# Substitutions in a nanobody directed at an ankyrin repeat protein

Target, an ankyrin repeat-containing protein from Nostocales: MRENQNREQELYDAVVKLDVDAVKELTSDTFNLKHWSFKEWHELLCDSLNPLEKAIQMGNLNIVEILLQTPVGYQNSKKEFILDGIVFASFCGNKKILEALMNYFEGKIDNTYNIIESSLYSASEGGNVEIAKIFIEMKAQLNSFGESGKPLMIAAEKGHIDVVRLLVESGANVDKIEPRYDLDDSAVRLAVINEHWDIVEYLISFIKNSTDKRYAKRNLARIKDKLP

Starting nanobody: QVQLVESGGGLAKPGGSLRLSCVATGTFTFGGDWGWYRQAPGKDRELVAEITPDGDTDYADSVKGRFTISRDDAKNAVYLQMSDLKSEDTAVYYCNIKIEWYRFRGRDVEEYWGQGTRVTVSS

A model of the two together, with the target as the first chain:
Amino acid sequence: MRENQNREQELYDAVVKLDVDAVKELTSDTFNLKHWSFKEWHELLCDSLNPLEKAIQMGNLNIVEILLQTPVGYQNSKKEFILDGIVFASFCGNKKILEALMNYFEGKIDNTYNIIESSLYSASEGGNVEIAKIFIEMKAQLNSFGESGKPLMIAAEKGHIDVVRLLVESGANVDKIEPRYDLDDSAVRLAVINEHWDIVEYLISFIKNSTDKRYAKRNLARIKDKLP
Amino acid sequence: QVQLVESGGGLAKPGGSLRLSCVATGTFTFGGDWGWYRQAPGKDRELVAEITPDGDTDYADSVKGRFTISRDDAKNAVYLQMSDLKSEDTAVYYCNIKIEWYRFRGRDVEEYWGQGTRVTVSS
Repeated sequence: MRENQNREQELYDAVVKLDVDAVKELTSDTFNLKHWSFKEWHELLCDSLNPLEKAIQMGNLNIVEILLQTPVGYQNSKKEFILDGIVFASFCGNKKILEALMNYFEGKIDNTYNIIESSLYSASEGGNVEIAKIFIEMKAQLNSFGESGKPLMIAAEKGHIDVVRLLVESGANVDKIEPRYDLDDSAVRLAVINEHWDIVEYLISFIKNSTDKRYAKRNLARIKDKLP
Repeated sequence: QVQLVESGGGLAKPGGSLRLSCVATGTFTFGGDWGWYRQAPGKDRELVAEITPDGDTDYADSVKGRFTISRDDAKNAVYLQMSDLKSEDTAVYYCNIKIEWYRFRGRDVEEYWGQGTRVTVSS
């Protein structure tokens, strides 16, 4: 436990410092990551990114590629780490890094566990319209139940008008409502709450739900002198 | 609005067969682990069978060799073929689906349950 904790922290620190030589040394065939897991990593780093996620966040393709070549076996399979990396790279918006991660699967991602939809959601959350296009072209479901039906909502919540337009043009249901506690969330309601008035104006003409349409119009009228 | 709707329950004689079906209403094209659970009177709900999107199955010891779980993703359905029924198989049977999403900072699991269908095995 302690020996693995120290080595994992050293790898993370090397990634943060962009110390390529240290990363290569720590990921050599003597560095065993067999027990490396997200839960144990979070406990050690107090909700920090794991070394691969950190390299992705920092946008360093060289370090990402070194980490992908790690010779050790993971307790929870290397495939799972790379799939988590794809989701995170989609959020971060670095297309080259996303392509490097996807090349591990030689361009054939098995969507058995909804990785395409998870990646579209992450790209929508991050505002990464070109990456969102990739997953839409891979036939991501836009209107199914649950979390997979939420890329339009998260794009609207986060203020990403280019992604909102892409999703609507690709057939996303503007009127979809998802319960959250005592509230019914929709793309337009989330845009209003977060004051993304360009998104509210765009969505109004697509809204068929009378309650949401009235809500959007009322809130736009209230701030009308502040719009360009 | 997704609902899981079970059917195919009813009365059976010992040694008989029943086929349970569970269909998700609405648009459902995502992978998930389908399962059948059962709850006999006065007992806790227990797993009967589970099938992954890859088709891997797992069964409770008490039903191995007698029950077969299968899925039809085109119909958004899971099935439980029950053969060689015994009186101890009497229970309310529930289907569920567990959908795991890859998220930044971990995994989210969405879980949906049907309302249950009664199976009674008696002479």

The site on the target comprised a helical surface bearing Leu83, Asp84, Val87, Phe88, Phe91, Ser118 and Tyr121, together with loop residues from Asn111 to Asn114 and from Gln141 to Gly149. Numbering was sequential along each chain and followed no antibody scheme. Every structure and binding outcome was computed, and none was measured. The starting nanobody, which could not be placed reliably on the target, served as the first running best.

(1) The G31R, D54S, W101I mutant was predicted to associate with the target about as readily as the running best. It added a positive charge to CDR1, removed a negative charge from CDR2 and exchanged an indole in CDR3 for a branched aliphatic group. Its binding mode remained uncertain, and the substitutions were not kept.

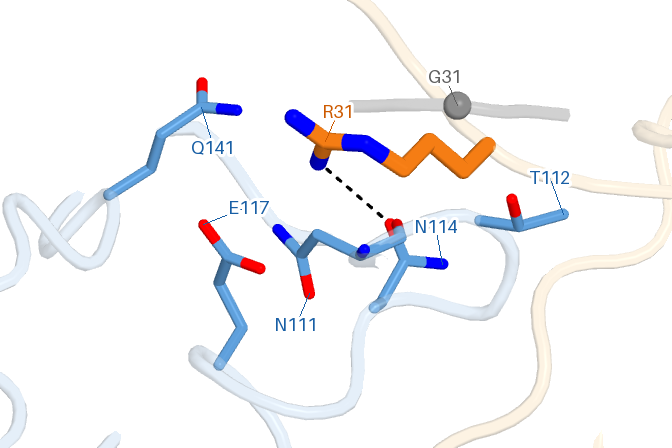
G31R near target Asn111, Thr112 and Asn114, with the old side chain in gray, the new one in orange and target residues in blue. The close-ups each come from a single predicted structure, whose polar contacts are dashed; the description keeps to bonds found in a majority of the models.

(2) In the presence of I99K and Y102N, predicted binding appeared diminished. Both replaced hydrophobic CDR3 side chains with polar ones, but neither design had a dependable placement from which to explain the decline. The starting sequence was retained.

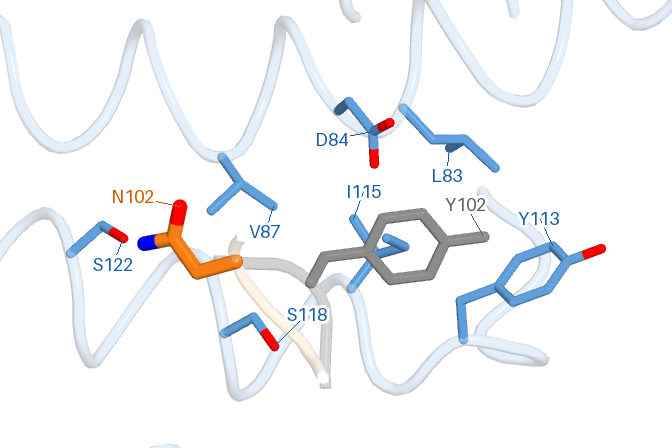
Y102N with target Leu83, Asp84, Val87 and Tyr113.

(3) The effect of W101F was to improve predicted target engagement. The nanobody now adopted a defined pose, with its CDR3 residue Phe101 resting against target Asn114. A phenyl ring may have fitted where the larger indole did not, while offering a flat face that isoleucine in mutant 1 lacked. This mutant became the running best.

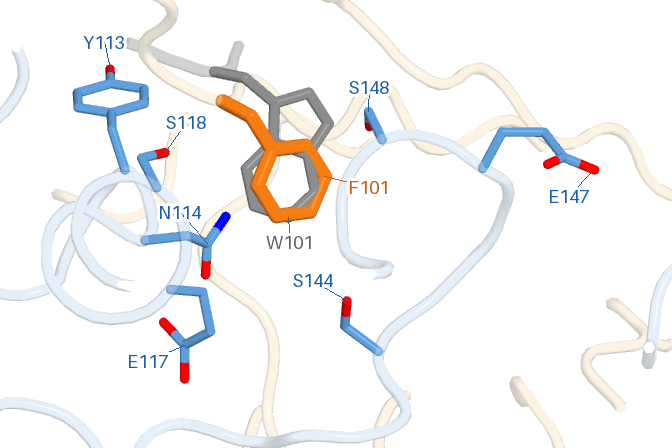
W101F with target Asn114, Glu117 and Glu147.

(4) F30K and E110Y left the modelled hold on the target far looser, and were discarded. Binder Phe30 had lain against target Phe145, while binder Glu110 had hydrogen-bonded to the target backbone from Gly146 to Ser148 and to the Ser148 side chain. The mutant had no reliable pose, which could have reflected loss of the ring, the carboxylate or both.

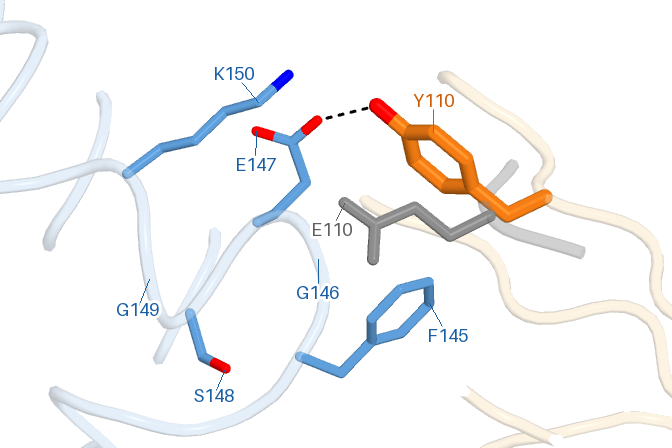
E110Y with target Gly146, Glu147 and Ser148.

(5) For the Y102I, F104V mutant, the interface was predicted to bind better. In CDR3, Ile102 gave up the tyrosine's contact with target Ile115 but kept those with Leu83, Asp84, Val87 and Tyr113, along with a backbone hydrogen bond to Ser118. Binder Val104 reached target Phe91 as well as Phe88. Compact aliphatic groups may have suited this largely hydrophobic surface, although binder Pro53 lost contact with target Thr112 and binder Arg105 lost its bond to the target Ser48 backbone. Both substitutions were carried forward.

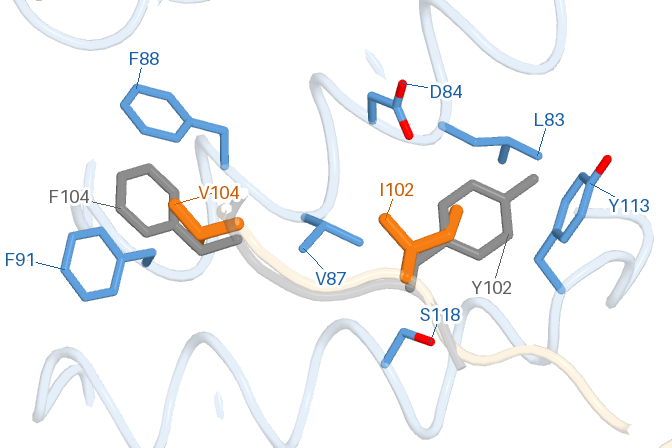
Y102I and F104V with target Leu83, Val87, Phe88 and Phe91.

(6) T29V with E110A weakened predicted affinity, and neither was kept. Binder position 29 in CDR1 only grazed the target with either side chain. Binder Glu110 had contacted target Gly146 and hydrogen-bonded to the Glu147 backbone, whereas alanine scarcely reached Glu147. Losing that bond probably outweighed any relief of repulsion between the two glutamates.

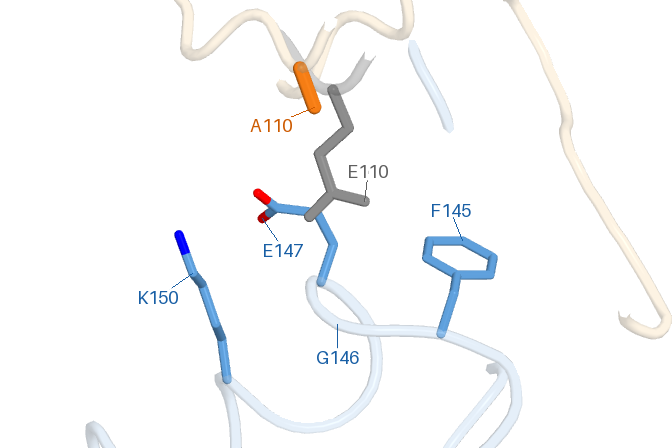
E110A with target Gly146, Glu147 and Lys150.

(7) The F101T mutant was predicted to associate far less readily than the running best, and was rejected. Binder Phe101 had packed against target Asn114, Glu117, Phe145 and Glu147. Threonine gained a hydrogen bond to Glu147 but lost Glu117 and Phe145, suggesting that a small polar group could not replace the ring's broad contact with both target loops.

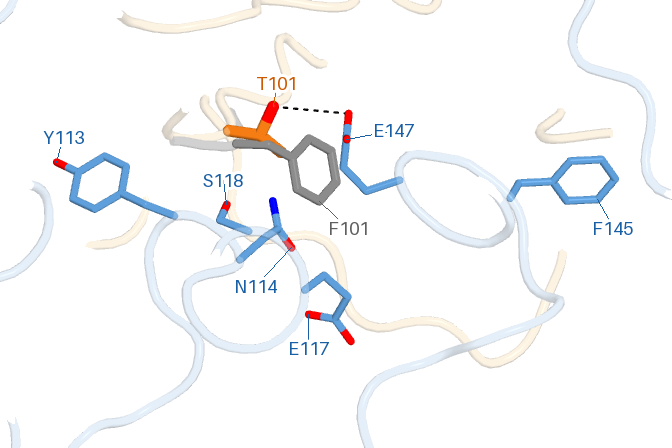
F101T with target Asn114, Glu117, Phe145 and Glu147.

(8) With E100Q and R103L present in CDR3, computed binding appeared diminished. Binder Gln100 kept the backbone hydrogen bond to target Asn114 but no longer lay against Tyr113. Binder Leu103 still met target Tyr121 but could not form the arginine's salt bridge to Glu147, and binder Glu110 lost its bond to that residue's backbone. Gains elsewhere, including a salt bridge from binder Asp54 to target Lys79, apparently did not compensate, and the pair was dropped.

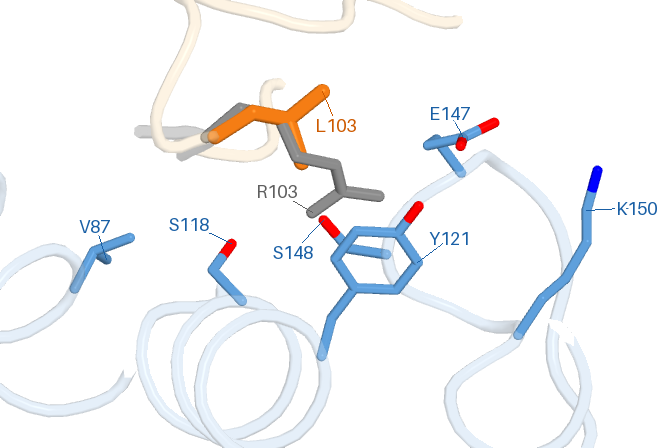
R103L with target Tyr121, Glu147 and Ser148.

(9) The effect of V104L and E110R was to reduce predicted engagement, so the running best stood. Binder Leu104 contacted target Phe88 and Phe91 just as valine had. Binder Arg110, however, lost the bond to the target Glu147 backbone and brought a positive charge near target Lys150, making it the likelier cause. Binder Phe101 also parted from target Phe145.

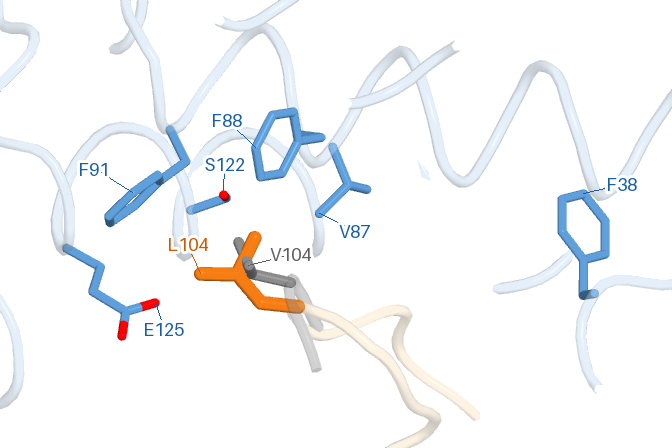
V104L with target Val87, Phe88 and Phe91.

(10) G31N, F101H and E110L left the predicted hold far looser, with no trustworthy placement, and were abandoned. Binder Gly31 had only brushed target Asn111 and Asn114. The other substitutions made the ring at binder position 101 more polar and removed the hydrogen-bonding carboxylate at 110. Either could have been costly, but the three effects were not separable.

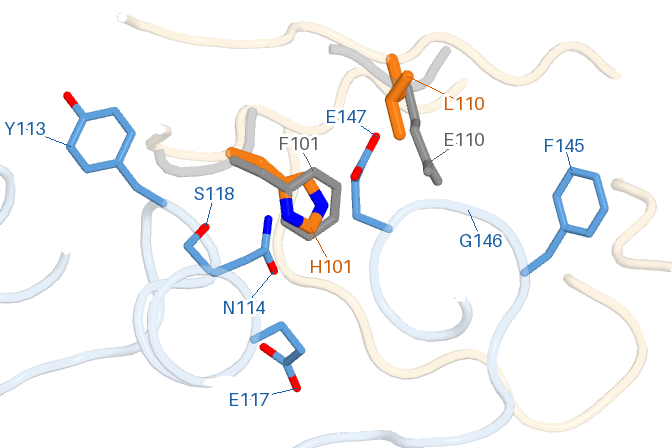
F101H and E110L with target Asn114, Phe145, Gly146 and Glu147.

(11) For the G106Q mutant, the modelled interface bound worse, and glycine was retained. Gly106 in CDR3 had lightly touched target Phe38, whereas glutamine found no stable partner. Binder Phe101 lost target Phe145, and binder Asp54 approached the like-charged target Asp110. The local contacts explained little, though glycine may have allowed a favorable loop conformation.

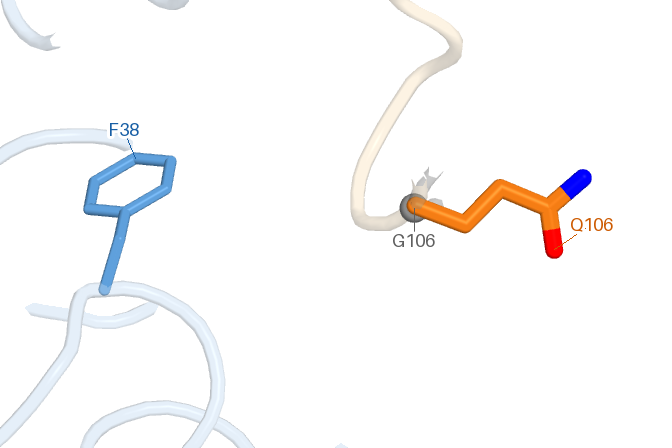
G106Q with target Phe38.

(12) R103W greatly weakened predicted affinity and was not adopted. Binder Arg103 had rested on target Tyr121 and formed a salt bridge with Glu147, but the mutant could not be positioned with confidence. A rigid, neutral indole presumably could not stand in for a flexible cation, in keeping with the result for leucine in mutant 8.

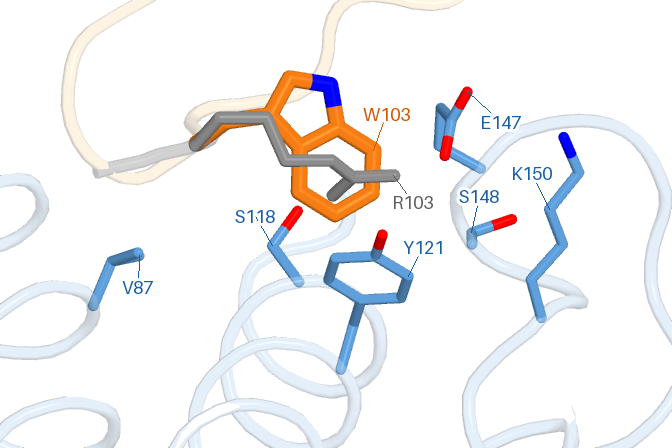
R103W with target Tyr121, Glu147 and Lys150.

(13) The T29Y, F101Q mutant was expected to associate far less readily, and was set aside. Tyrosine added bulk where binder Thr29 had skimmed target Asn111, Asn114, Glu117 and Gln141, and glutamine removed the ring of binder Phe101. No dependable pose remained. Given mutant 7, loss of the ring was a plausible cause, although the tyrosine may have contributed.

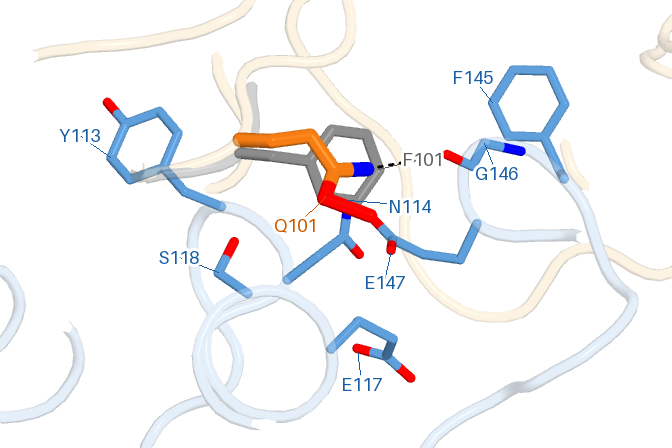
F101Q with target Asn114, Glu117, Phe145 and Glu147.

(14) In the presence of G31Y and Y112E, predicted binding appeared enhanced. Where glycine had offered little, Tyr31 in CDR1 lay along target Asn111, Thr112 and Tyr113 and hydrogen-bonded through its backbone to Asn114. In CDR3, Glu112 replaced marginal contacts with target Phe145 and Gly146 with a hydrogen bond to the Gly146 backbone. The binder Thr29 backbone also bonded to target Gln141, and binder Arg107 met target Tyr113. Either substitution may have helped by engaging a target loop, and both entered the running best.

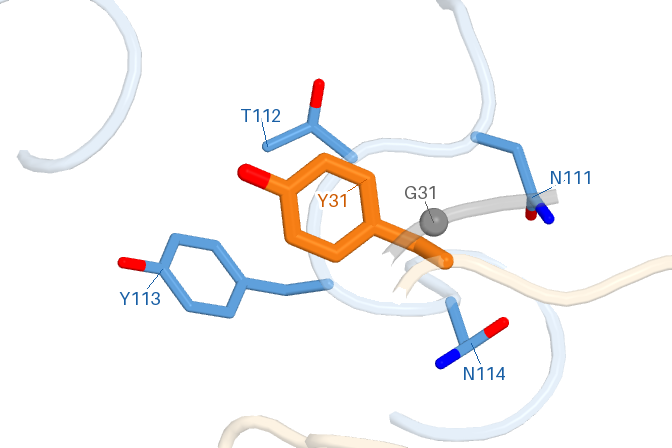
G31Y with target Asn111, Thr112, Tyr113 and Asn114.

(15) The combined effect of F30K, K98R and I102Y was a large reduction in predicted engagement, and none was kept. Binder Lys30 lost the phenylalanine's faint contacts, and position 98 had no persistent partner before or after. Binder Tyr102 kept the isoleucine's contacts and regained target Ile115. Despite some gains around target Phe145 and Gly146, binder Val2 and Thr29 lost backbone bonds to target Ser144 and Gln141, respectively, and binder Tyr31 left target Tyr113. The cost may therefore have arisen indirectly, through displacement of CDR1 and the amino terminus.

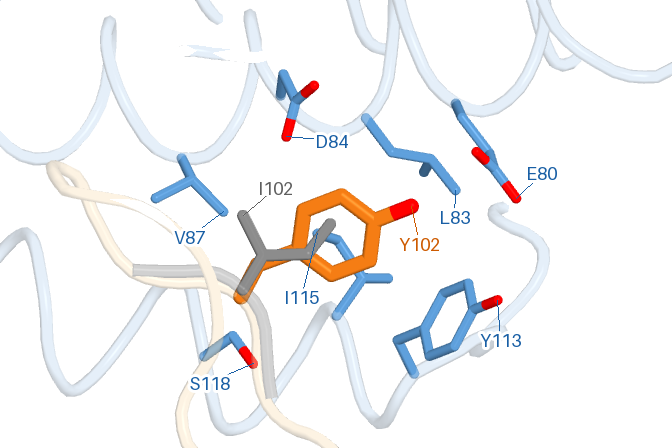
I102Y with target Leu83, Val87, Tyr113 and Ile115.

(16) F28T, T29S and F30I left the predicted hold tighter, and all were kept. In CDR1, Phe28 had packed against target Ser144 and Phe145, whereas Thr28 hydrogen-bonded to target Gln141 through both backbone and side chain. Binder Ser29 kept the backbone bond to Gln141 and added a bond to target Asn111, while binder Ile30 settled against Phe145, which Phe30 had only grazed. Binder Gly26 and Thr27 gained bonds to target Ser144 and Gln141, respectively. Together, the substitutions seemed to match the polar loop surface while keeping Phe145 covered.

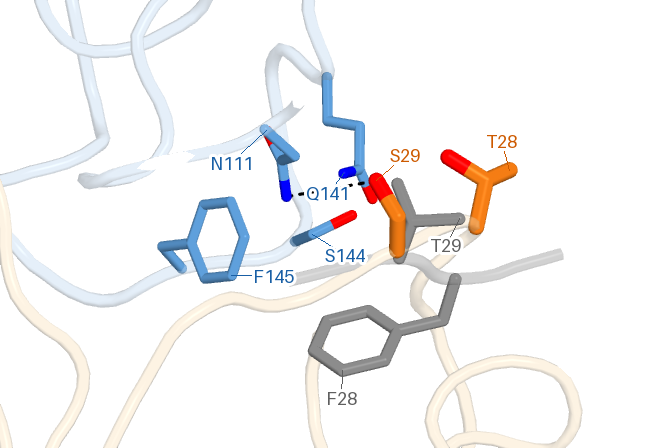
T29S and F28T with target Asn111, Gln141, Ser144 and Phe145.

Mutant 16 was the best design overall: QVQLVESGGGLAKPGGSLRLSCVATGTTSIYGDWGWYRQAPGKDRELVAEITPDGDTDYADSVKGRFTISRDDAKNAVYLQMSDLKSEDTAVYYCNIKIEFIRVRGRDVEEEWGQGTRVTVSS

It carried F28T, T29S, F30I, G31Y, W101F, Y102I, F104V and Y112E. Its interface was modelled with confidence, and it was predicted to bind far better than the starting nanobody.

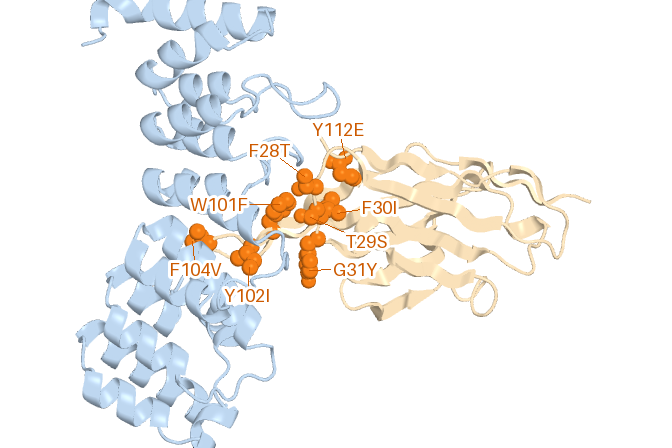
The final complex, with the target in pale blue, the binder in pale orange and side chains that differ from the start as orange spheres.

Overall, the predictions favored a hydrophobic CDR3 core flanked by polar contacts. The clearest preference was for phenylalanine at binder position 101, which finally lay against target Asn114, Phe145 and Gly149. Compact aliphatic residues at 102 and 104 were favored as a pair over target Leu83, Val87, Phe88 and Phe91. Arginine was preferred at 103 beside target Tyr121, although in the final model it bonded to the Ser148 backbone in place of the earlier salt bridge. Glutamate at 110 appeared suited to the backbone of target Gly146 and Glu147. In CDR1, where substitutions were tested only in combination, the models favored small hydroxyl residues at 28 and 29 facing target Gln141 and Asn111, a hydrophobic residue at 30 against Phe145, and tyrosine at 31 along the Asn111 loop.

The predictions argued directly against tryptophan or threonine at binder position 101, tryptophan at 103 and glutamine in place of Gly106. On the evidence of combined substitutions only, they also disfavored lysine at 30, histidine or glutamine at 101, and every tested replacement of Glu110.